Substitutions in a minibinder against an iron-containing redox enzyme family protein

Target, from Candidatus Paracaedibacteraceae (possibly one domain of the protein): MLARQMQYGGVVDFMAEWEAAYGDEIKKIAIFNPEITSKWTKAQIEKFVRIFYHARGHFHEFLWYLGNHAENREVKRIVIDNIAEEFNGGAASHEQMYIEFAKSHDVDLTDEYVEGKTYVPEIQDFNKGHLRWLASHSAEHGFAAFSAYERLDNVDYGSLAVLAESFGTSRKGLIFFNVHLKAQHFETTEGYLNEIWEKNSDLVRESFNFITYHQLKMWRSLSALIERANG

Starting binder, 74 residues: GMTKEEIKMVDKILRKMLWPVREAINPTKLAILVLNYIDAEAYKETIESLQIILSKLEELNDRIISEIQELARR

The predicted pose of the binder on its target:
């Protein structure tokens, strides 16, 4: 074990166990099994594209909450940089890239944005649950949850890129997923996360475990909804 | 009332306007956040103007959605 890892050993060990447990759970979900998803019908692909639009879009409210409530100037800068990447990553926003993904599967997201027919209660609960949790917890909980989300994104979007490839997404349609495959710098959060951990490790555990619990609930609901869209 | 061709024309232009309006909202929020972070007092008037613009963009977004929905009923 390296001397530097001994300095952050407690929180680093926790995060490694946390990430491994999450990885084990997402492997069990049908949407992350390309043997299953390569056989999706057009209706199942369309349902995924429409429902996930709402799930991914409301993550922005989570980021805005953090940016507006961050008390530490360094923390606020980290959140601002993340927000800027989301809206100004390359030539197009991440939402424009998702619109191109949807178009590659003959889905016009304008109808979904206007009418929201697939903004189902399960996804509404996912999005509201984030904001409810942040509003009822401390700024340090919020930062820990942000750090967890950055780490979880690396796992999720790796699996989501495989999913999108499995049902035949074009190279242009894959851009949305590929930009999220970039290593996010959860390392920039480790120093402050360790400060929080040393003062109250239960706070960090609670925040990380909320994020995985909440995300898994959403993935399981989404998977079930798509399986029922058989046709 | 409008002809079927006029309804299609209005629907098409409102749908084309919707995405630019939505795409302007988040950069406006980001500008407010960054200016507050850098120096809220130095940029107070700019921040106040952006907050007004943000409010108008959000209102327009809602109005365009409402108008598209109303056209669908005709």
């Amino acid at each position: 074990m390296l001397a530097r890892q001994m300095q952050y050993g407690g929180v680093v060990d926790f995060m490694a166990e946390w990430e491994a447990a999450y990885g084990d759970e997402i492997k069990k979900i049908a949407i992350f099994n390309p043997e299953i998803t390569s056989k999706w019908t057009k209706a199942q692909i369309e349902k995924f594209v429409r429902i996930f639009y709402h799930a991914r879009g409301h993550f922005h409210e989570f980021l805005w909450y953090l940016g507006n409530h961050a008390e530490n100037r360094e923390v606020k800068r980290i959140v601002i940089d993340n927000i800027a990447e989301e809206f100004n990553g390359g030539a197009a926003s991440h939402e424009q890239m998702y619109i191109e993904f949807a178009k590659s599967h003959d889905v016009d997201l304008t109808d979904e944005y206007v009418e929201g027919k697939t903004y189902v209660p399960e996804i509404q609960d996912f999005n509201k649950g984030h904001l409810r949790w942040l509003a009822s917890h401390s700024a340090e909980h919020g930062f820990a949850a942000f750090s967890a989300y950055e780490r979880l994104d690396n796992v999720d979007y790796g699996s989501l890129a495989v999913l999108a490839e499995s049902f035949g997404t074009s190279r242009k349609g894959l851009i949305f997923f590929n930009v999220h495959l970039k290593a996010q710098h959860f390392e920039t959060t480790e120093g402050y996360l360790n400060e929080i951990w040393e003062k109250n490790s239960d706070l960090v555990r609670e925040s990380f475990n909320f994020i995985t619990y909440h995300q898994l609930k959403m993935w399981r609901s989404l998977s079930a909804l798509i399986e029922r869209a058989n046709g | 009332g409008m002809t079927k061709e006029e309804i299609k024309m209005v629907d098409k232009i409102l749908r084309k306007m919707l995405w630019p309006v939505r795409e302007a909202i988040n950069p406006t929020k980001l500008a407010i956040l960054v200016l507050n972070y850098i120096d809220a007092e130095a940029y107070k008037e700019t921040i106040e103007s952006l907050q007004i613009i943000l409010s108008k963009l959000e209102e327009l977004n809602d109005r365009i959605i409402s108008e598209i929905q109303e056209l669908a009923r005709r």

The site is mostly helical. It runs from the target's Arg73, Lys76 and Arg77, across a largely nonpolar stretch with Trp64, Ile80 and Phe87, to Glu95, Tyr113 and Val114. The binder's first helix spans this surface, while its second touches the Tyr113 end. All structures and binding effects are computed, not measured. Each candidate carries substitutions in the reference, the best binder so far, and is compared with it.

1. The first candidate changes Arg22 to Tyr, Leu30 to Asn and Gln69 to Tyr. Arg22 forms a salt bridge with target Glu95 and a hydrogen bond with Tyr113, while Leu30 and Gln69 touch target Ala84 and Val114, respectively. The candidate is predicted to bind much more weakly, with no reliable placement. Losing both a charge pair and nonpolar packing may explain this.

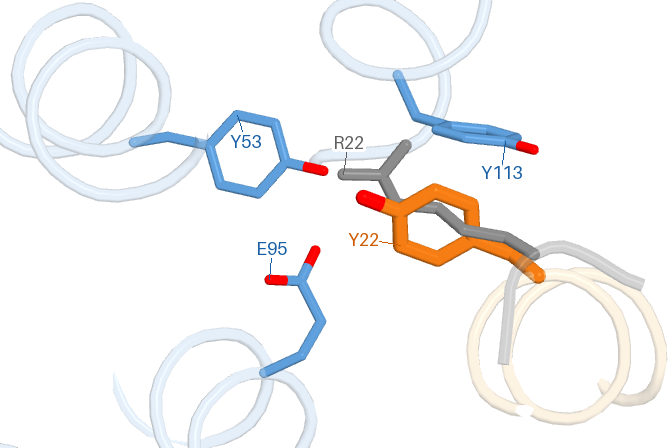
Arg22 to Tyr near target Tyr53, Glu95 and Tyr113, with the old side chain gray, the new one orange and target residues blue. The close-ups each come from a single predicted structure, whose polar contacts are dashed; the text counts only contacts that most of the models share.

2. Glu23 to Arg accompanies Asn26 to Arg. Glu23 hydrogen-bonds to target Ser93 near the like-charged Glu95, and Asn26 rests on target Trp64 and Phe87. The pair ranks lower. Arg23 touches only target Gln96, and Arg26 trades Trp64 for a hydrogen bond to target His60. Relieving the charge repulsion apparently does not offset the lost contacts.

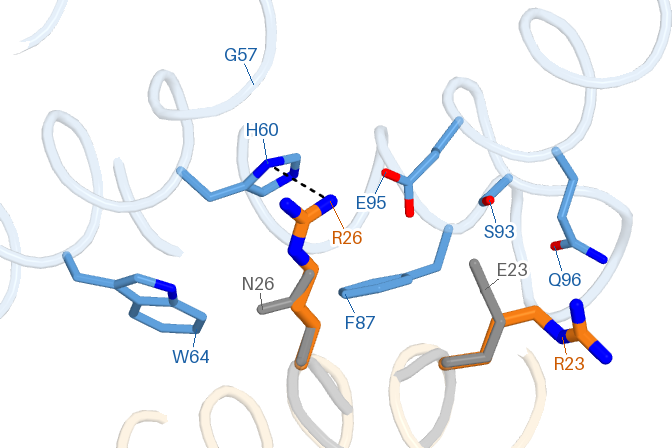
Asn26 to Arg and Glu23 to Arg near target His60, Trp64, Phe87 and Gln96.

3. Trp19 to Leu is paired with Glu23 to Ser, again at the Ser93 contact. Trp19 lies against target Ile99, Leu109, Thr110 and Tyr113 and hydrogen-bonds to Thr110. This candidate underperforms in silico, and its position is uncertain. Leucine probably covers less of that surface, and its side chain cannot donate a hydrogen bond.

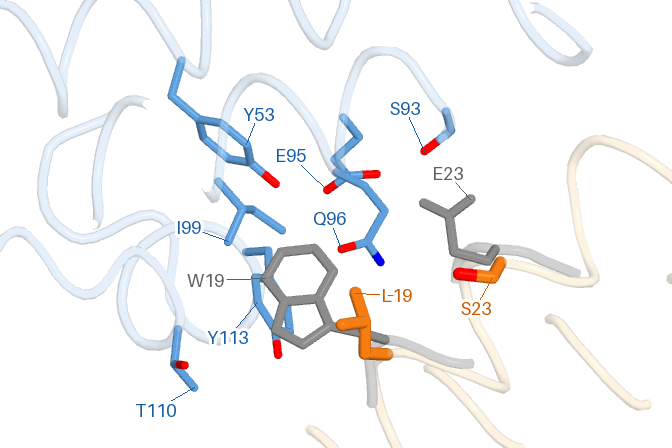
Trp19 to Leu and Glu23 to Ser near target Ser93, Ile99, Thr110 and Tyr113.

4. Next come Trp19 to Asn, Leu30 to Val and Ile65 to Phe. The first two alter the contacts around target Ile99 and Ala84, and Ile65 meets target Tyr113 and Val114. The set is predicted to impair binding severely, leaving no dependable complex. A small polar residue seems a poor replacement for the broad indole ring, though all three changes may contribute.

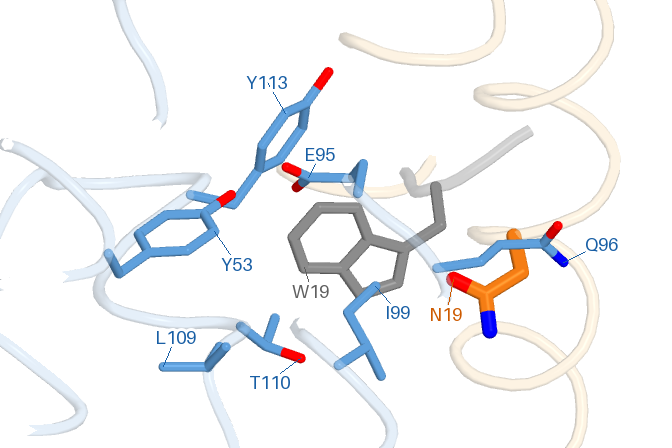
Trp19 to Asn near target Ile99, Leu109, Thr110 and Tyr113.

5. This candidate combines Leu18 to Phe, Arg22 to Glu and Val34 to Ile. Leu18 and Arg22 both contact target Tyr113, and Val34 grazes target Ile80. It ranks far lower and has no well-defined binding mode. The charge reversal is a plausible cause, since it would put an acid opposite target Glu95.

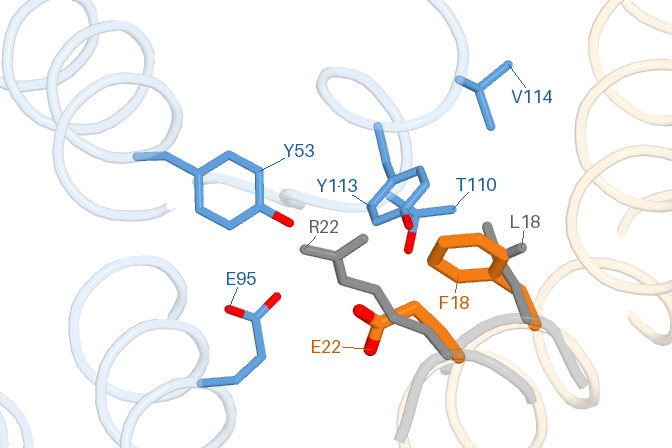
Arg22 to Glu and Leu18 to Phe near target Glu95 and Tyr113.

6. Arg15 to Met and Tyr37 to Gln are tested with Val34 to Ile, at the edge of target Ile80. Arg15 pairs with target Asp111, and Tyr37 lies among target Arg73, Lys76, Arg77 and Ile80. The combination is predicted to be highly damaging, and no arrangement is convincing. Removing a salt bridge and an aromatic ring may loosen both ends of the interface.

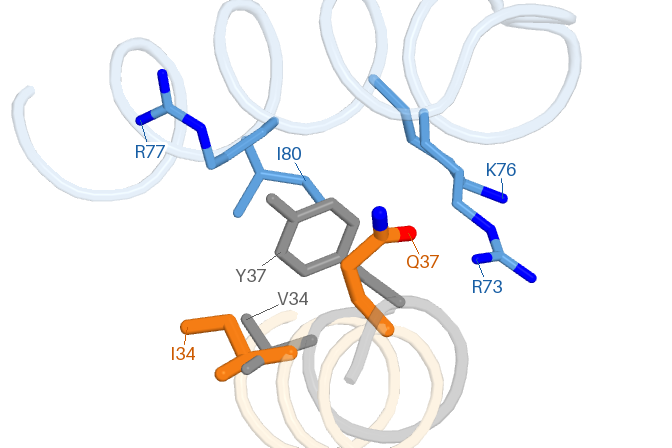
Tyr37 to Gln and Val34 to Ile near target Arg73, Lys76, Arg77 and Ile80.

7. Asn26 to His and Tyr37 to Leu alter the contact with target Trp64 and Phe87 and that with the basic cluster around Arg73. Binding is predicted to be weaker. His26 retains only Trp64, and Leu37 only target Lys76. A flat ring probably suits the long stems of these basic side chains better than a short, branched group does.

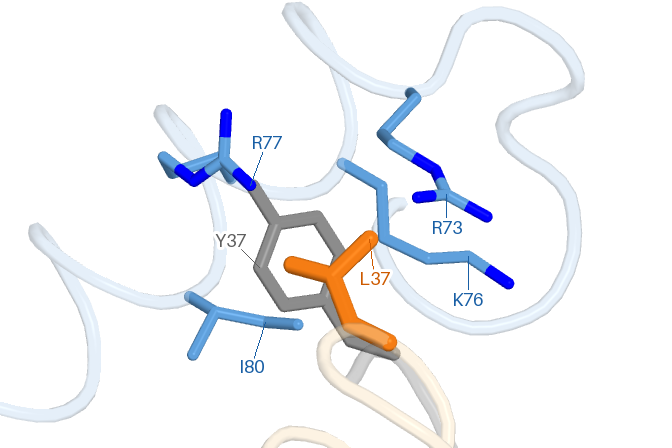
Tyr37 to Leu near target Arg73, Lys76, Arg77 and Ile80.

8. The substitutions are Asn26 to Lys, Ser49 to Ala and Gln69 to Arg. Asn26 meets target Trp64 and Phe87, Ser49 has no stable contact, and Gln69 hydrogen-bonds to the backbone of target Val114. They are predicted to be tolerated, and the reference stays. Lys26 leaves Trp64 but bonds to target Ser93 and Glu95, while Arg69 preserves the backbone bond. The new salt bridge may only balance its costs, such as shedding water.

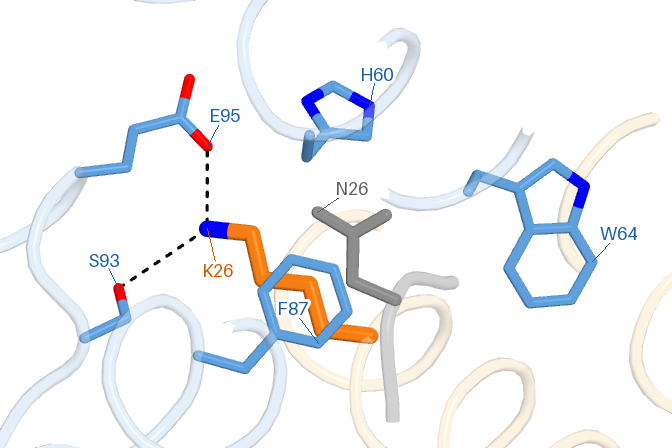
Asn26 to Lys near target Trp64, Phe87, Ser93 and Glu95.

9. Leu18 to Lys, Lys29 to Glu and Leu33 to Ile are made together. Leu18 touches target Tyr113, Lys29 target Trp64, and Leu33 target Trp64, Gly67, Asn68 and Ile80. The candidate underperforms badly in silico and cannot be placed with confidence. Charge at a nonpolar contact, a charge reversal and altered branching could each be responsible.

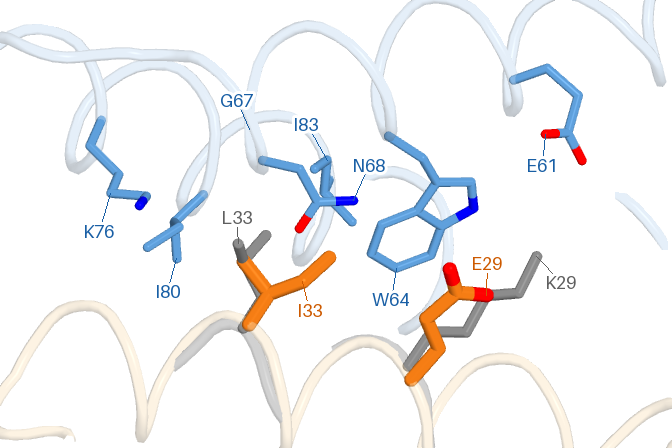
Leu33 to Ile and Lys29 to Glu, laid onto the reference's pose, near target Glu61, Trp64 and Ile80.

10. Arg15 to Thr joins Leu33 to Thr, replacing the partner of target Asp111 and the residue between target Trp64 and Ile80. Much weaker binding is predicted, with the geometry unresolved. Threonine is uncharged and likely too short for either role.

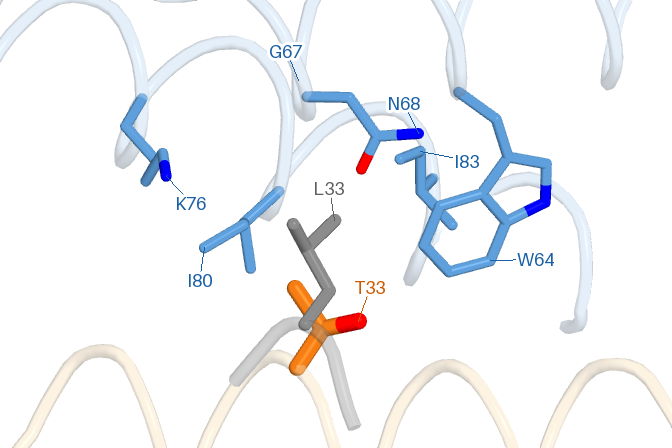
Leu33 to Thr near target Trp64, Gly67, Asn68 and Ile80.

11. This candidate carries Pro27 to Gln, Lys29 to Met and Ile64 to Leu. Of these binder residues, only Lys29 has a steady contact, with target Trp64. It is predicted to bind more tightly and becomes the reference. Met29 stays on Trp64 and Gln27 brushes target Phe87, although Arg22 loses its hydrogen bond to target Tyr113 and some packing elsewhere disappears. Removing a helical proline or placing an uncharged chain on the indole may help, but neither is isolated.

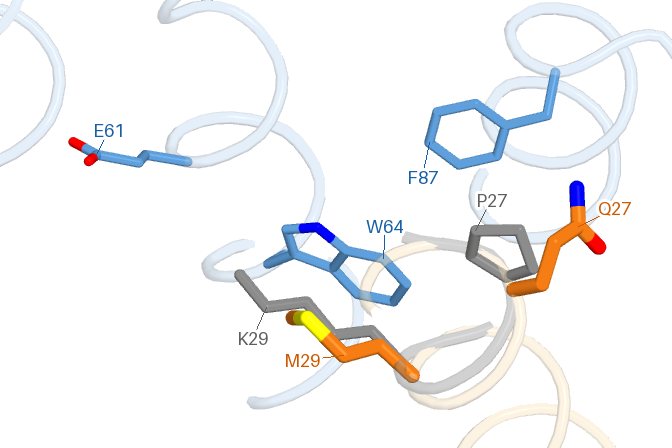
Lys29 to Met and Pro27 to Gln near target Glu61, Trp64 and Phe87.

12. Glu23 to Asp, Asn26 to His and Ile53 to Thr follow. In the current reference, Glu23 hydrogen-bonds to target Gln96, Asn26 touches target Phe87, and Ile53 has no lasting contact. The set is predicted to improve binding and is carried forward. Both contacts persist, and Asp23 sits near the like-charged target Glu95, so the contacts do not explain the gain. His26 also appears in candidate 7, which points to Leu37 as the likelier liability there.

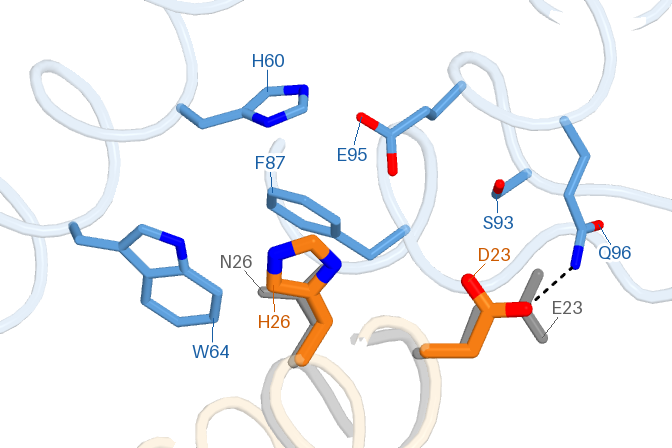
Asn26 to His and Glu23 to Asp near target Phe87, Glu95 and Gln96.

13. Leu30 to Lys is combined with Leu33 to Ile. Leu30 now covers target Ile83 and Ala84, and Leu33 meets target Trp64, Gly67 and Ile80. The result ranks far lower. Lys30 loses Ala84, while Ile33 exchanges Gly67 for target Asn68. This nonpolar stretch probably disfavors a charge, and isoleucine's branch near the backbone may fit less well.

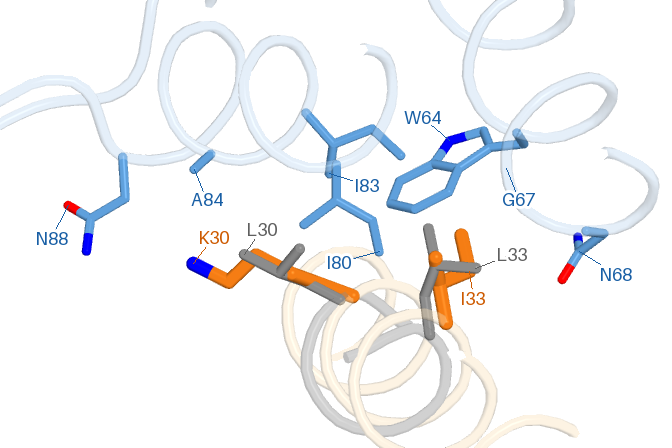
Leu33 to Ile and Leu30 to Lys near target Trp64, Ile80, Ile83 and Ala84.

14. Ile13 to Thr and Pro20 to Lys change residues with no persistent target contact. The candidate outperforms the reference in silico and replaces it. Neither new residue engages the target steadily, but Trp19 gains contact with target Glu95 and Gln69 loses its hydrogen bond to target Val114. The effect may be indirect, with proline removal steadying the helix beside Trp19.

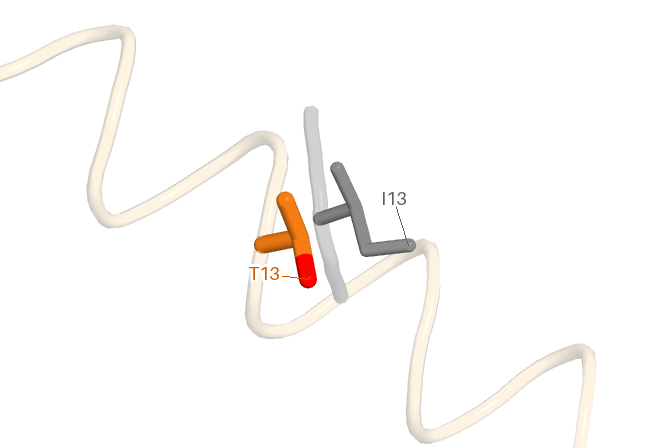
Ile13 to Thr, with no target residue close enough to be drawn.

15. Gln27 to Lys accompanies Leu30 to Arg. Gln27 now hydrogen-bonds to the backbone of target Phe87, and Leu30 rests on target Ile83 and Ala84. The pair is predicted to impair binding strongly. Lys27 loses that bond and touches target Asn88. Arg30 bonds to the Ala84 backbone and reaches Phe87 and Asn88 but leaves Ile83, while Leu33 slips off target Gly67 and Asn68. The added contacts seem not to compensate for disturbed nonpolar packing.

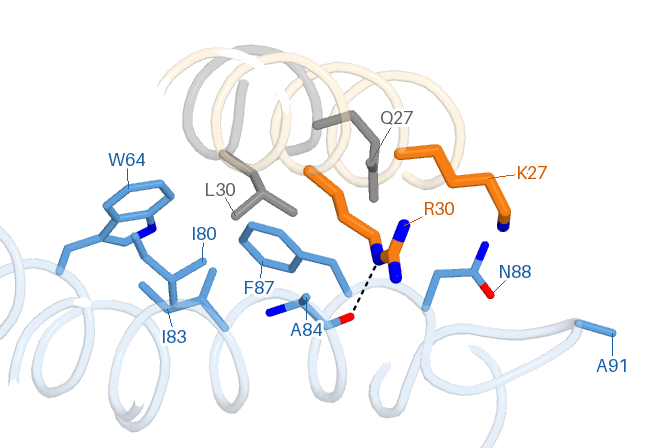
Leu30 to Arg and Gln27 to Lys near target Ile83, Ala84, Phe87 and Asn88.

16. Met29 to Gln and Tyr37 to Phe alter the residues on target Trp64 and the Arg73 cluster, respectively. Predicted binding is about unchanged, and the reference is kept. Both new residues preserve the contacts, including the backbone hydrogen bond from position 37 to target Arg73. The ring therefore appears to matter more than the tyrosine hydroxyl.

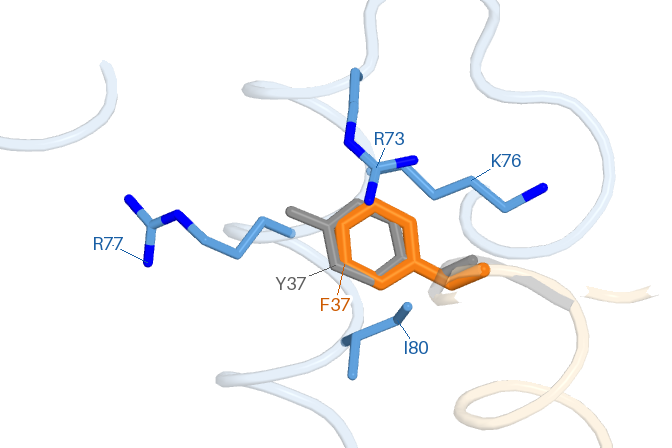
Tyr37 to Phe near target Arg73, Lys76, Arg77 and Ile80.

17. Arg22 to Glu, at the salt bridge with target Glu95, is tested with Tyr37 to Trp, in the Arg73 cluster. The changes are predicted to be very damaging. Trp37 keeps the old contacts and adds a hydrogen bond to the Arg73 backbone, but Glu22 faces Glu95 and Asp23 loses its bond to target Gln96. Repulsion is the likelier cause, although the larger ring may also carry a cost.

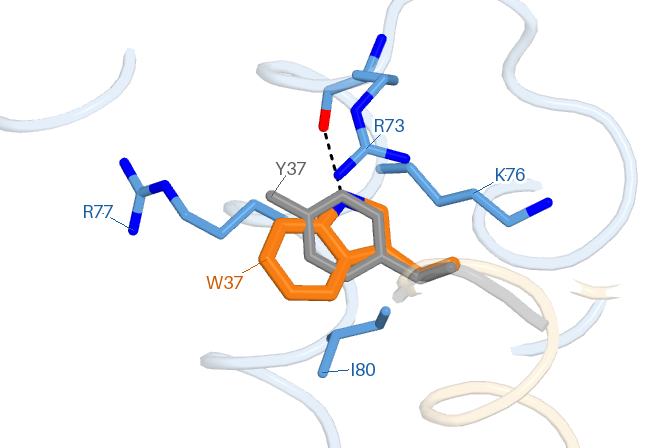
Tyr37 to Trp near target Arg73, Lys76, Arg77 and Ile80.

18. Leu18 to Val and Ile38 to His accompany Arg22 to Glu. Leu18 touches target Tyr113, Ile38 skims target Arg73, and Arg22 pairs with target Glu95. This candidate ranks lower. Val18 and His38 retain their contacts, whereas Glu22 again sits by Glu95 and Asp23 again releases target Gln96. The recurring pattern implicates the charge reversal.

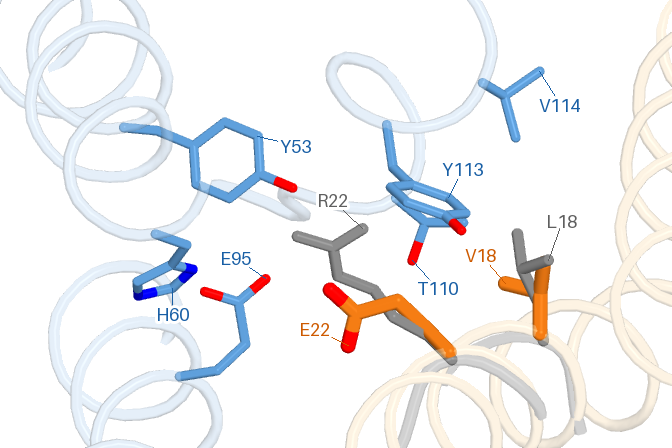
Arg22 to Glu and Leu18 to Val near target Glu95 and Tyr113.

The best design is candidate 14, which retains the substitutions of candidates 11 and 12. It ranks far higher than the starting binder and has a confidently predicted interface.

Final binder: GMTKEEIKMVDKTLRKMLWKVRDAIHQTMLAILVLNYIDAEAYKETIESLQITLSKLEELNDRLISEIQELARR

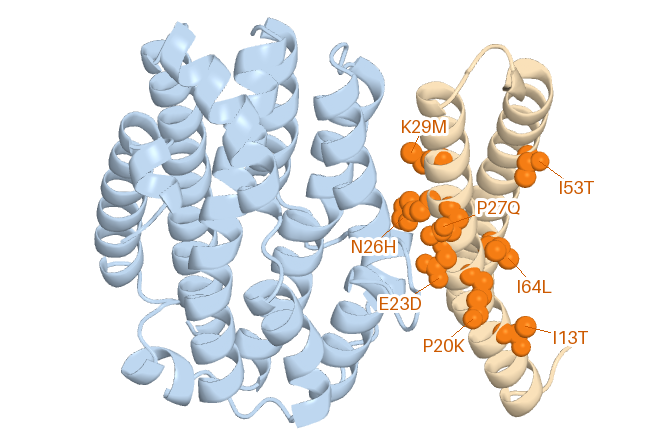
The final complex, with the target pale blue, the binder pale orange and side chains that differ from the start as orange spheres.

Because the substitutions come in groups, preferences at single positions are inferences. The predictions favor a first helix with Arg15 facing target Asp108 and Asp111, Trp19 covering target Ile99, Leu109 and Tyr113, and Arg22 paired with target Glu95. They favor leucine at 30 and 33 against the target's nonpolar stretch, and tyrosine or phenylalanine at 37 among its basic side chains. Leu18 and the second helix add packing on target Tyr113 and Val114. Binder positions 26, 29 and 69 accept some variety, and replacing the prolines at 20 and 27 accompanies predicted gains. The predictions argue against an acid at 22, a charge at 30, isoleucine or threonine at 33, and giving up the aromatic ring at 19 or 37.